# Tuning an antibody against a ComEA family protein

The target was a ComEA family DNA-binding protein from Actinomycetes, possibly a single domain of it: RARPARPTTGPAAGAGGGAGGSRPGTVNINTANAAALDQLPGVGPVTAEKIIAWRTQHGKFTRVDQLREVDGIGAKSYERMKDSVTVG

The starting antibody Fv, numbered sequentially along each chain, was: VH: EVQLVESGGVVVQPGGSLRLSCAASGFTLSDYTTSWVRQAPGKGLEWVSLIYPGGGLTYYADSVKGRFTISRDNSKNSLYLQMSSLRAEDTALYYCASRRLYRERGSYYYKAVWGKGTTVTVSS VL: DIQMTQSPSSLSASVGDRVTITCQASQVIIDTLNWYQQKPGKAPKLLIYDADILQTGVPSRFSGSGSGTDFTFTISSLQPEDIATYYCQQLGDFPYTFGPGTKVDIK

Co-folded model of the target and the binder:
């Protein structure tokens, strides 16, 4: 089964791109697309889908620590990314 | 009191079809990540399939892709596994398991619920 | 797919002994690893999540450690009721693979 194409090999600048970033070096987890989320430490394509699914179910993230409630994001994974994200 | 109860396991012929059910009580199933996990006789645990909270993204182990479909009926607070093209190697005890980590008033609460399983035997 | 191995496959120890089980992932999974206990004829029971966080109601003799690819599960003082098979499971990437299990017996 063919995998969907996605942006790859981009520099780290893609992580905070466009509607996804509110300031340099951070990713807005409420507006970022899957490609931008995929650039976070410990976040691959599947975890990026899970982050988007969580915000869709709950409306939005209101605190960055709610990432812990996303399946696949453990305590240490969250600690590695918490300073790279914002809720806007 | 939280509980998951599986049902529908029977003896079925190779190539046959079967639907397993998992009824949740004491919690809202659609708020949880819920999986089917199976265990063949005398063997270890094998993750089979998963459905996400809310809108319900689904994922499958390679060994069952194209043959099994996981679904959830929120009005019945129930999870299903539709199995087709069954093979002898699908013989197992099938567990339903739900999990959720959430934060409330600064503390994290982890909920993990397993059913007792339902047995599927694929035999001529 | 992330392959999981466990070592040893089985062990026999005396009451009071320290028991150590290791689990290794073929790819980095940071800390999204669970440990389960399964007693004969019973459903698995979650003991530890996120590699080292003890589930509520689980005795403190159980512990976990590690991150990345190498994880350790320890029973500090083995009790008769700890006879079971122990499984790790990674939740870093689909499919959420289990280790093959470690059978623990009392000699």
């Amino acid at each position: 089964r063919a995998r969907p194409a996605r942006p790859t090999t981009g520099p780290a600048a893609g992580a905070g791109g466009g509607a996804g970033g509110s300031r340099p070096g951070t990713v807005n987890i409420n507006t970022a697309n899957a490609a931008a989320l995929d650039q976070l430490p410990g976040v691959g394509p599947v975890t990026a889908e899970k982050i988007i699914a969580w915000r869709t179910q709950h409306g939005k993230f209101t605190r960055v620590d709610q990432l812990r409630e996303v399946d696949g994001i453990g305590a240490k994974s969250y600690e590695r990314m918490k300073d790279s994200v914002t809720v806007g | 009191e939280v509980q998951l109860v599986e049902s529908g396991g029977v003896v079925v012929q190779p190539g046959g079809s079967l639907r397993l059910s998992c009824a949740a009580s004491g919690f809202t199933l659609s708020d949880y990540t819920t999986s089917w996990v199976r265990q063949a006789p005398g063997k270890g645990l094998e993750w089979v399939s998963l459905i996400y909270p809310g809108g319900g993204l689904t994922y499958y182990a390679d060994s069952v892709k194209g043959r099994f479909t996981i679904s959830r009926d929120n009005s019945k607070n129930s999870l299903y596994l539709q199995m087709s093209s069954l093979r002898a190697e699908d013989t197992a005890l099938y567990y339903c398991a739900s999990r959720r980590l959430y934060r409330e008033r600064g503390s994290y609460y982890y909920k993990a619920v397993w059913g007792k399983g339902t047995t599927v035997t694929v035999s001529s | 797919d992330i392959q999981m191995t466990q070592s040893p496959s089985s062990l026999s120890a005396s009451v009071g002994d320290r028991v150590t089980i290791t689990c290794q992932a073929s790819q980095v999974i940071i800390d999204t690893l669970n440990w389960y206990q399964q007693k004969p004829g019973k459903a698995p029971k979650l003991l530890i999540y996120d590699a080292d966080i003890l589930q509520t109601g689980v005795p403190s003799r159980f512990s976990g450690s590690g991150s990345g690819t190498d994880f350790t599960f320890t029973i500090s003082s083995l009790q008769p009721e700890d006879i079971a098979t122990y499984y790790c499971q990674q939740l870093g990437d689909f499919p959420y693979t289990f280790g093959p299990g470690t059978k623990v017996d009392i000699k």

Every structure and effect described here came from a computer prediction of the interface rather than from a measurement.

## The VH loops and the target's acidic side chains

The first variant was VH p.Leu50Val + p.Tyr108Gly. Leu50, in CDR-H2, had no consistent contact with the target, while Tyr108, in CDR-H3, lay against target Arg68 and hydrogen-bonded to the backbone of target Asp65. The result was expected to be a far weaker binder, so the starting design remained the incumbent, the best design so far. The variant could not be placed reliably on the target. Trading a large ring for flexible glycine plausibly removed important packing, although Val50 may also have done harm.

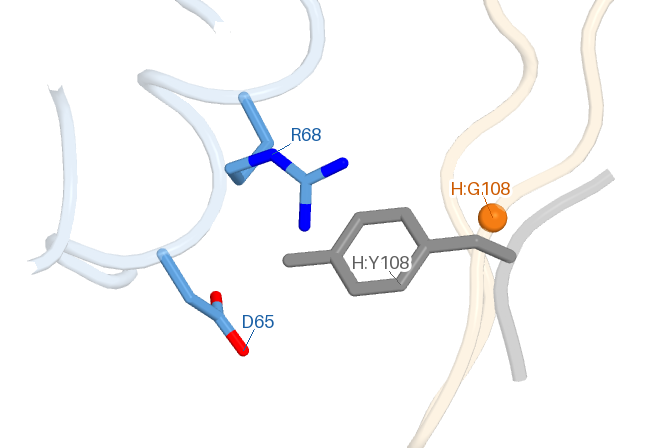
VH p.Tyr108Gly beside target Asp65 and Arg68, with the old side chain in gray, the new residue in orange and the target's residues in blue. Throughout, dashed lines are the polar contacts of just the one model drawn; a bond that most other predictions lack is treated as absent in the text.

VH p.Tyr59Phe removed the hydroxyl from a CDR-H2 tyrosine that hydrogen-bonded to target Glu49. This variant was expected to be a weaker binder and was dropped. Its position on the target was uncertain, but phenylalanine cannot make that bond, which suggested that the hydroxyl was useful.

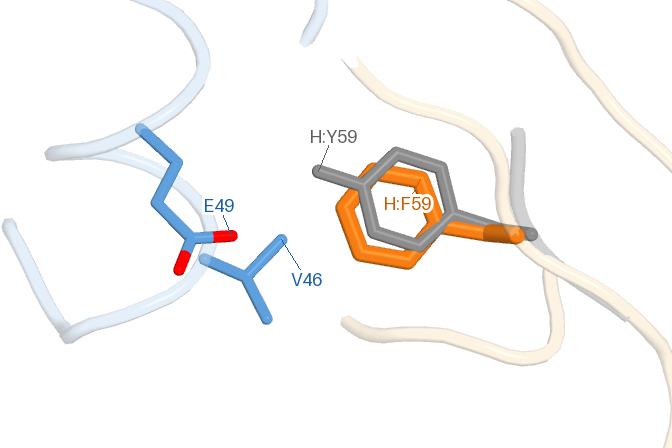
VH p.Tyr59Phe with target Val46 and Glu49.

In CDR-H3, VH p.Tyr102His changed a residue that only grazed target Glu69. Expected binding was about the same, and the incumbent stayed. Histidine brushed Glu69 just as lightly, so neither ring seemed to contribute much.

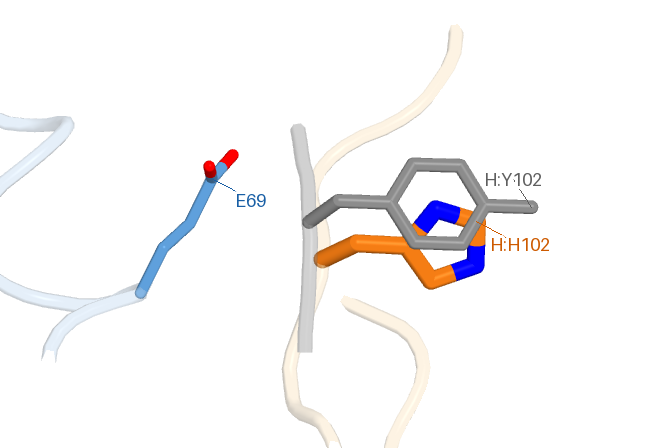
VH p.Tyr102His next to target Glu69.

VH p.Ser30Thr + p.Tyr108Trp combined a swap in CDR-H1, where Ser30 just reached target Gln57, with a swap of the tyrosine on target Asp65 and Arg68. Expected to be a stronger binder, this variant became the incumbent. Thr30 formed a backbone hydrogen bond with Gln57. Trp108 gave up the tyrosine's hydrogen bond but spread across target Asp65, Arg68 and Glu69. Charged side chains have carbon stems that a broad indole ring can cover, which may explain the gain, but neither swap was tested alone.

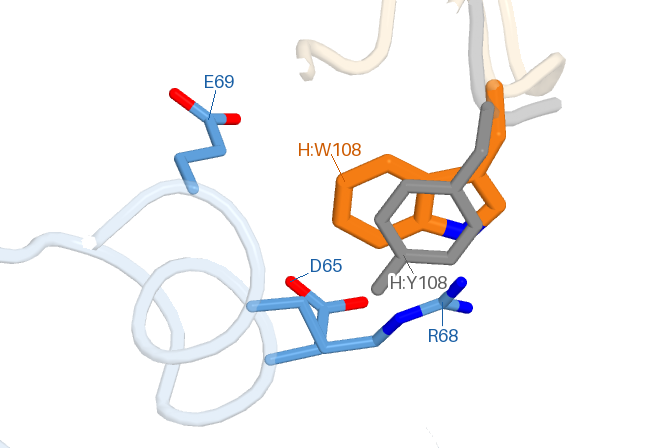
VH p.Tyr108Trp with target Asp65, Arg68 and Glu69.

## Around target Lys50 and Asp71

VH p.Tyr52Gln replaced a CDR-H2 tyrosine that rested on target Lys50 and Asp71 and hydrogen-bonded to the lysine. The variant was expected to be a comparable binder and was not kept. Glutamine made only faint contact with either residue, suggesting that the tyrosine's interactions brought little net benefit.

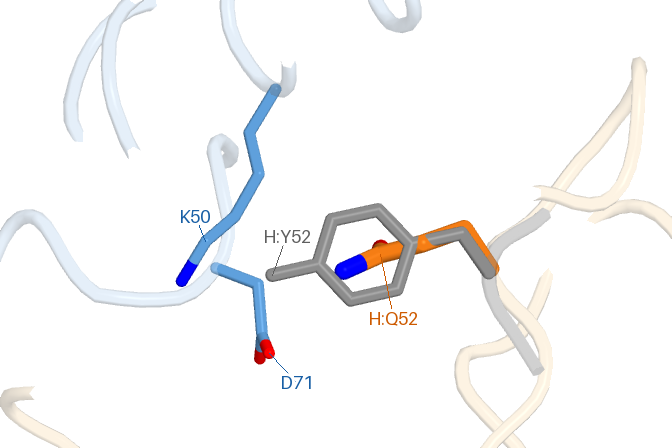
VH p.Tyr52Gln near target Lys50 and Asp71.

VH p.Thr33Tyr enlarged a CDR-H1 residue that scarcely reached target Asp71. A stronger binder was expected, and the swap was carried forward. Tyr33 leaned on Asp71 and hydrogen-bonded to the target backbone at Glu69 and Asp71. Its longer reach apparently more than offset the loss, elsewhere, of the bond between VH Tyr59 and target Glu49.

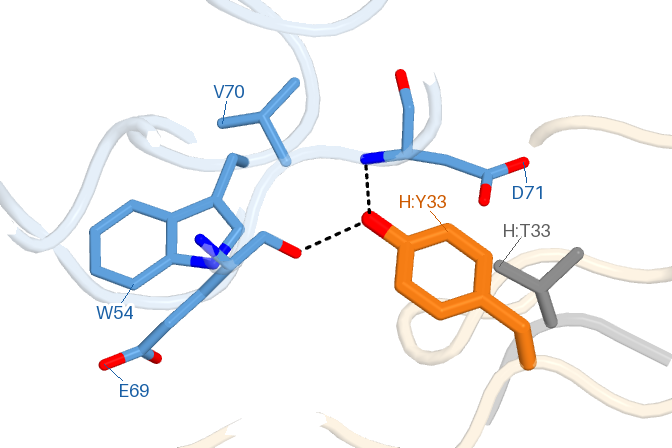
VH p.Thr33Tyr with target Trp54, Glu69, Val70 and Asp71.

VH p.Tyr52Asp came next, at a tyrosine that now lay against target Ala53. The variant was expected to be a stronger binder and took over as incumbent. Asp52 itself hardly met Ala53, but VH Leu57 gained contact with target Lys50, and VH Tyr59 recovered its bond to target Glu49. A shorter side chain may have let the loop settle, and a negative charge may have suited the nearby lysine. Glutamine had been tried before Tyr33 arrived, so the two swaps did not make a clean comparison.

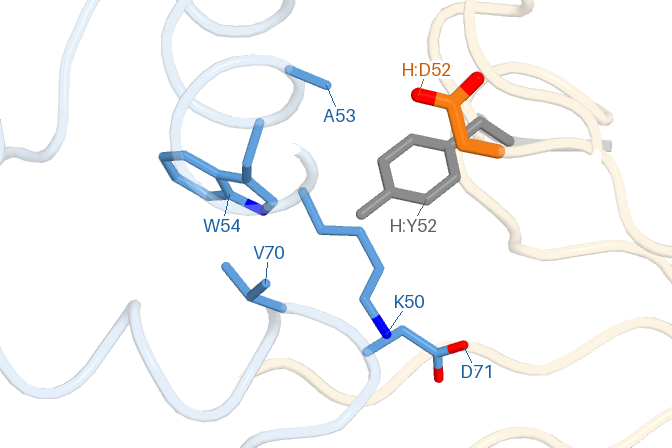
VH p.Tyr52Asp among target Lys50, Ala53, Trp54, Val70 and Asp71.

## The charges at target Glu49, Asp71 and Arg68

VH p.Tyr59Glu put an acid in place of the ring that touched target Val46 and bonded to target Glu49. The expectation was a weaker binder, and Tyr59 stayed. Glu59 sat close to the equally negative Glu49, and VH Leu57 lost its contact with target Ala53. Repulsion and lost packing probably both counted against it.

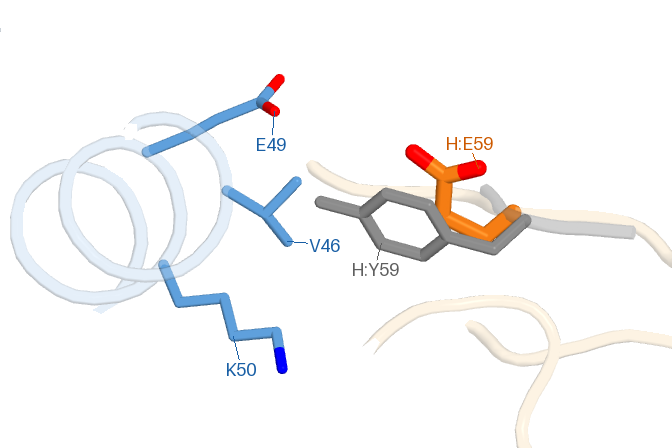
VH p.Tyr59Glu with target Val46, Glu49 and Lys50.

VH p.Arg99Asn exchanged the CDR-H3 arginine that formed a salt bridge with target Asp71. This variant was expected to be a much weaker binder and was discarded. No dependable arrangement of the complex emerged. Asparagine has neither the charge nor the length of arginine, so the salt bridge was likely an anchor for the interface.

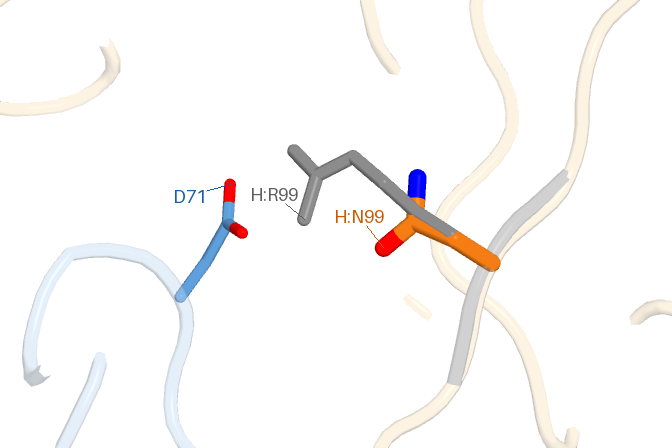
VH p.Arg99Asn near target Asp71, with the variant superimposed on the incumbent's pose.

VH p.Leu57Arg altered a CDR-H2 leucine lying across Glu49, Lys50 and Ala53 on a target helix. The incumbent held, as the variant was expected to be a weaker binder. Arg57 stayed against Glu49 and formed a salt bridge with it, but no longer covered the other two residues, and VH Tyr59 lost its own bond to Glu49. The new charge pair seemed to be worth less than the contacts it displaced.

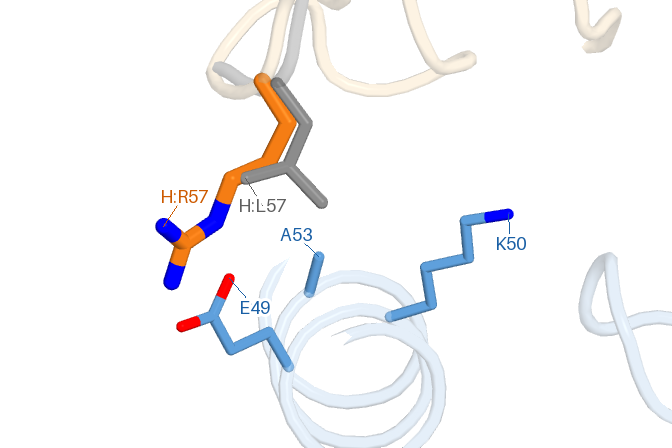
VH p.Leu57Arg alongside target Glu49, Lys50 and Ala53.

VH p.Trp108Lys replaced the ring covering target Asp65, Arg68 and Glu69 with a flexible, positive side chain. A far weaker binder was expected, so tryptophan was retained. Despite the two acids nearby, Lys108 ended up close to the positive Arg68, and VL Asp31 lost its hydrogen bond to target Ser77. In line with the earlier variants here, the patch appeared to favor a broad aromatic surface.

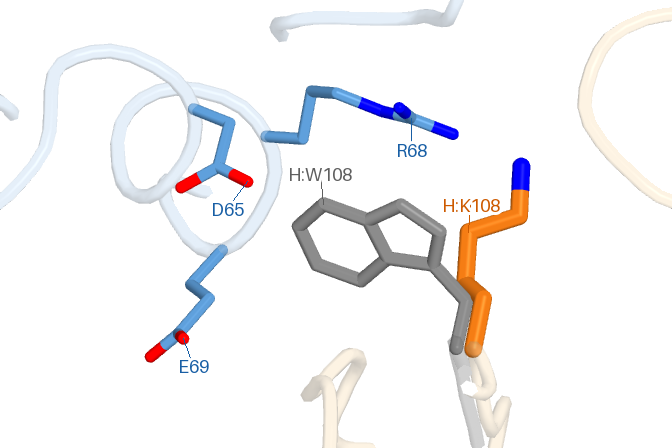
VH p.Trp108Lys with target Asp65, Arg68 and Glu69.

## CDR-H2 beside target Gln57

VH p.Gly54Glu added a side chain where glycine had made a backbone hydrogen bond with target Gln57. The variant was expected to bind about as well as the incumbent and was not adopted. Glu54 rested against Gln57 without that bond, while VH Asp31 gained a hydrogen bond to Gln57 and VH Pro53 also came into contact with it. The gains and the loss may have roughly cancelled.

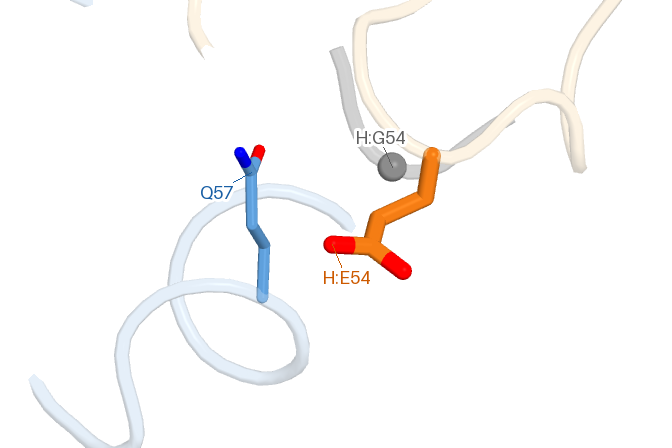
VH p.Gly54Glu beside target Gln57.

VH p.Gly54Pro put a rigid ring at the same Gln57-bonded glycine. It was expected to give a weaker binder, and glycine stayed. Pro54 touched target Ala53 and Gln57, but the backbone bond was gone. Because glutamate had lost that bond without an overall penalty, proline's restriction of the loop's shape was the likelier cause.

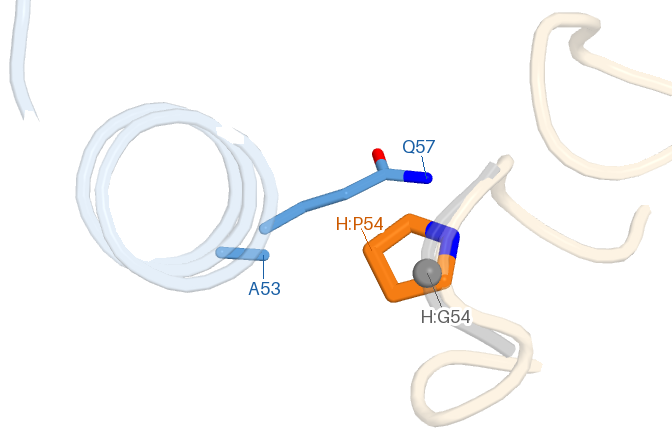
VH p.Gly54Pro with target Ala53 and Gln57.

## The VL loops and neighboring VH contacts

VH p.Tyr59His + VL p.Asp50Lys changed both chains. VH Tyr59 had contacted target Val46 and Glu49. VL Asp50, in CDR-L2, had formed a salt bridge with target Arg68, sat against target Gly74 and hydrogen-bonded to the backbone of target Ala75. Expected to be a far weaker binder, the variant was set aside. Its placement was too uncertain to assign contacts. Reversing a charge that faced Arg68 was a plausible cause, but other swaps at VH Tyr59 had also hurt, so the blame could not be assigned to lysine alone.

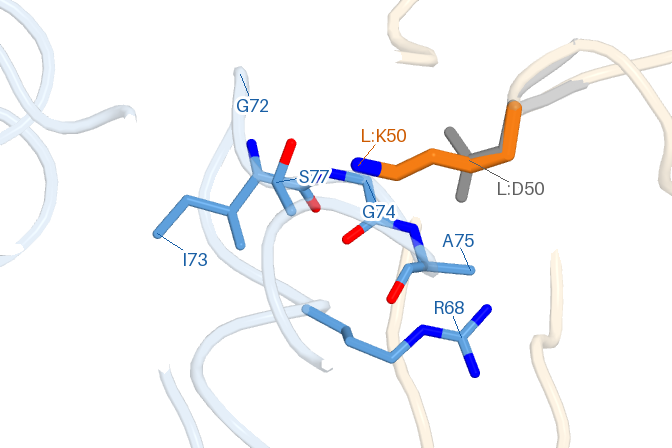
VL p.Asp50Lys superimposed on the incumbent's pose, with target Arg68, Gly72, Ile73, Gly74, Ala75 and Ser77.

VL p.Asp31Gln lengthened and neutralized a CDR-L1 residue. The aspartate had nestled against target Gly74 and Lys76, hydrogen-bonding to target Ser77 and to the target backbone at Ala75 and Lys76. The variant was expected to be a weaker binder and went no further. Gln31 kept only the packing against Lys76, and VL Thr32 lost contact with target Gly72. Backbone NH groups at the start of a helix welcome a short, negative side chain, which probably explained the preference for aspartate.

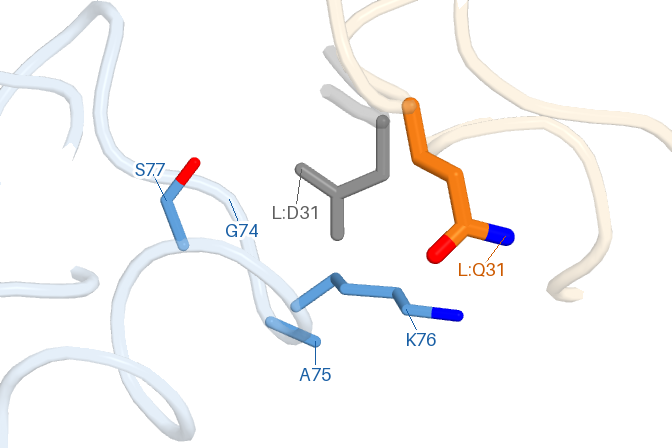
VL p.Asp31Gln with target Gly74, Ala75, Lys76 and Ser77.

In VH p.Tyr33Trp + VL p.Tyr49Phe, the VH tyrosine had lain against target Asp71 and bonded to its backbone, while the VL tyrosine, in the framework, had no lasting target contact. Together the swaps were expected to make a weaker binder, and neither was kept. Trp33 touched target Lys50 and Asp71 without the hydrogen bond, and Phe49 still made no steady contact. Elsewhere, VH Asp31 gained a bond to target His58, while VH Gly54 lost its bond to target Gln57. The missing Tyr33 hydroxyl was a reasonable suspect, though a framework effect could not be excluded.

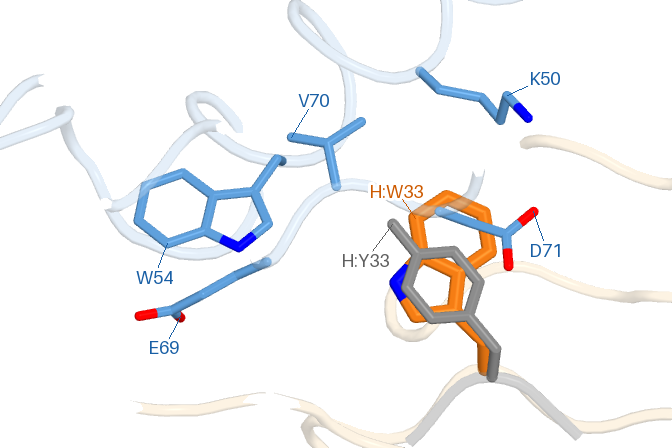
VH p.Tyr33Trp among target Lys50, Trp54, Glu69, Val70 and Asp71.

VL p.Phe94Met replaced a CDR-L3 ring that pressed against target Val46 and Lys50. The variant was expected to be a stronger binder and became the incumbent. Met94 only skimmed those residues, so its own contacts did not explain the gain. VH Tyr59 newly reached Lys50, hinting that the flexible methionine had made room for a better fit nearby.

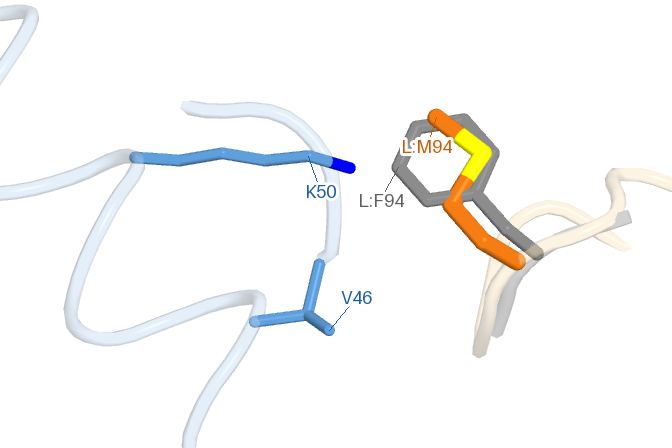
VL p.Phe94Met near target Val46 and Lys50.

## The whole interface

The best design carried VH p.Ser30Thr + p.Thr33Tyr + p.Tyr52Asp + p.Tyr108Trp and VL p.Phe94Met. It was expected to be a far stronger binder than the starting antibody, and its interface was predicted with confidence.

Its sequence was: VH: EVQLVESGGVVVQPGGSLRLSCAASGFTLTDYYTSWVRQAPGKGLEWVSLIDPGGGLTYYADSVKGRFTISRDNSKNSLYLQMSSLRAEDTALYYCASRRLYRERGSWYYKAVWGKGTTVTVSS VL: DIQMTQSPSSLSASVGDRVTITCQASQVIIDTLNWYQQKPGKAPKLLIYDADILQTGVPSRFSGSGSGTDFTFTISSLQPEDIATYYCQQLGDMPYTFGPGTKVDIK

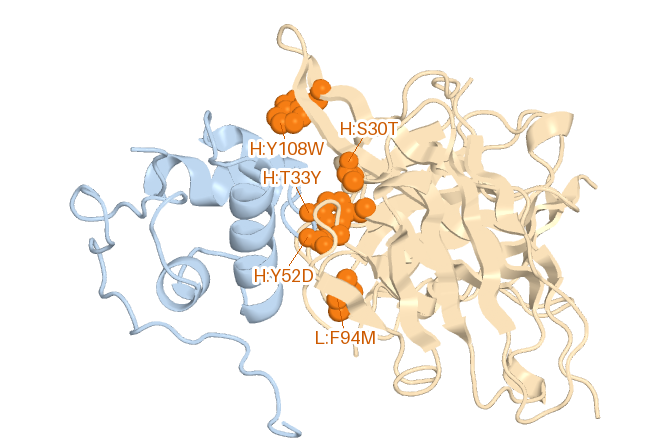
The whole final complex, with the target in pale blue, the binder in pale orange and the side chains that differ from the start as orange spheres.

The predictions favored a binder that met the target's Asp65 to Ser77 stretch with well-placed charges and rings. That meant arginine at VH 99 and tyrosine at VH 33 for target Asp71, a large aromatic at VH 108 over target Arg68 and its acidic neighbors, and a short acid at VL 31 against the target backbone. VL Asp50 paired with Arg68, although its role was never isolated. Salt bridges from VH Arg103 to target Asp65 and from VL Asp52 to target Lys76 also persisted, but went untested.

Along the target's helical face from Val46 to Gln57, the predictions favored leucine at VH 57 for packing, tyrosine at VH 59 for its ring and hydroxyl, and a flexible backbone at VH 54. At VH 52 and VL 94, aspartate and methionine were preferred to the original rings despite touching the target less. The predictions argued against placing like charges beside target Glu49 or Arg68, putting proline at VH 54, removing the partners of target Asp71, and giving up the broad packing of VH Leu57 for a single new salt bridge.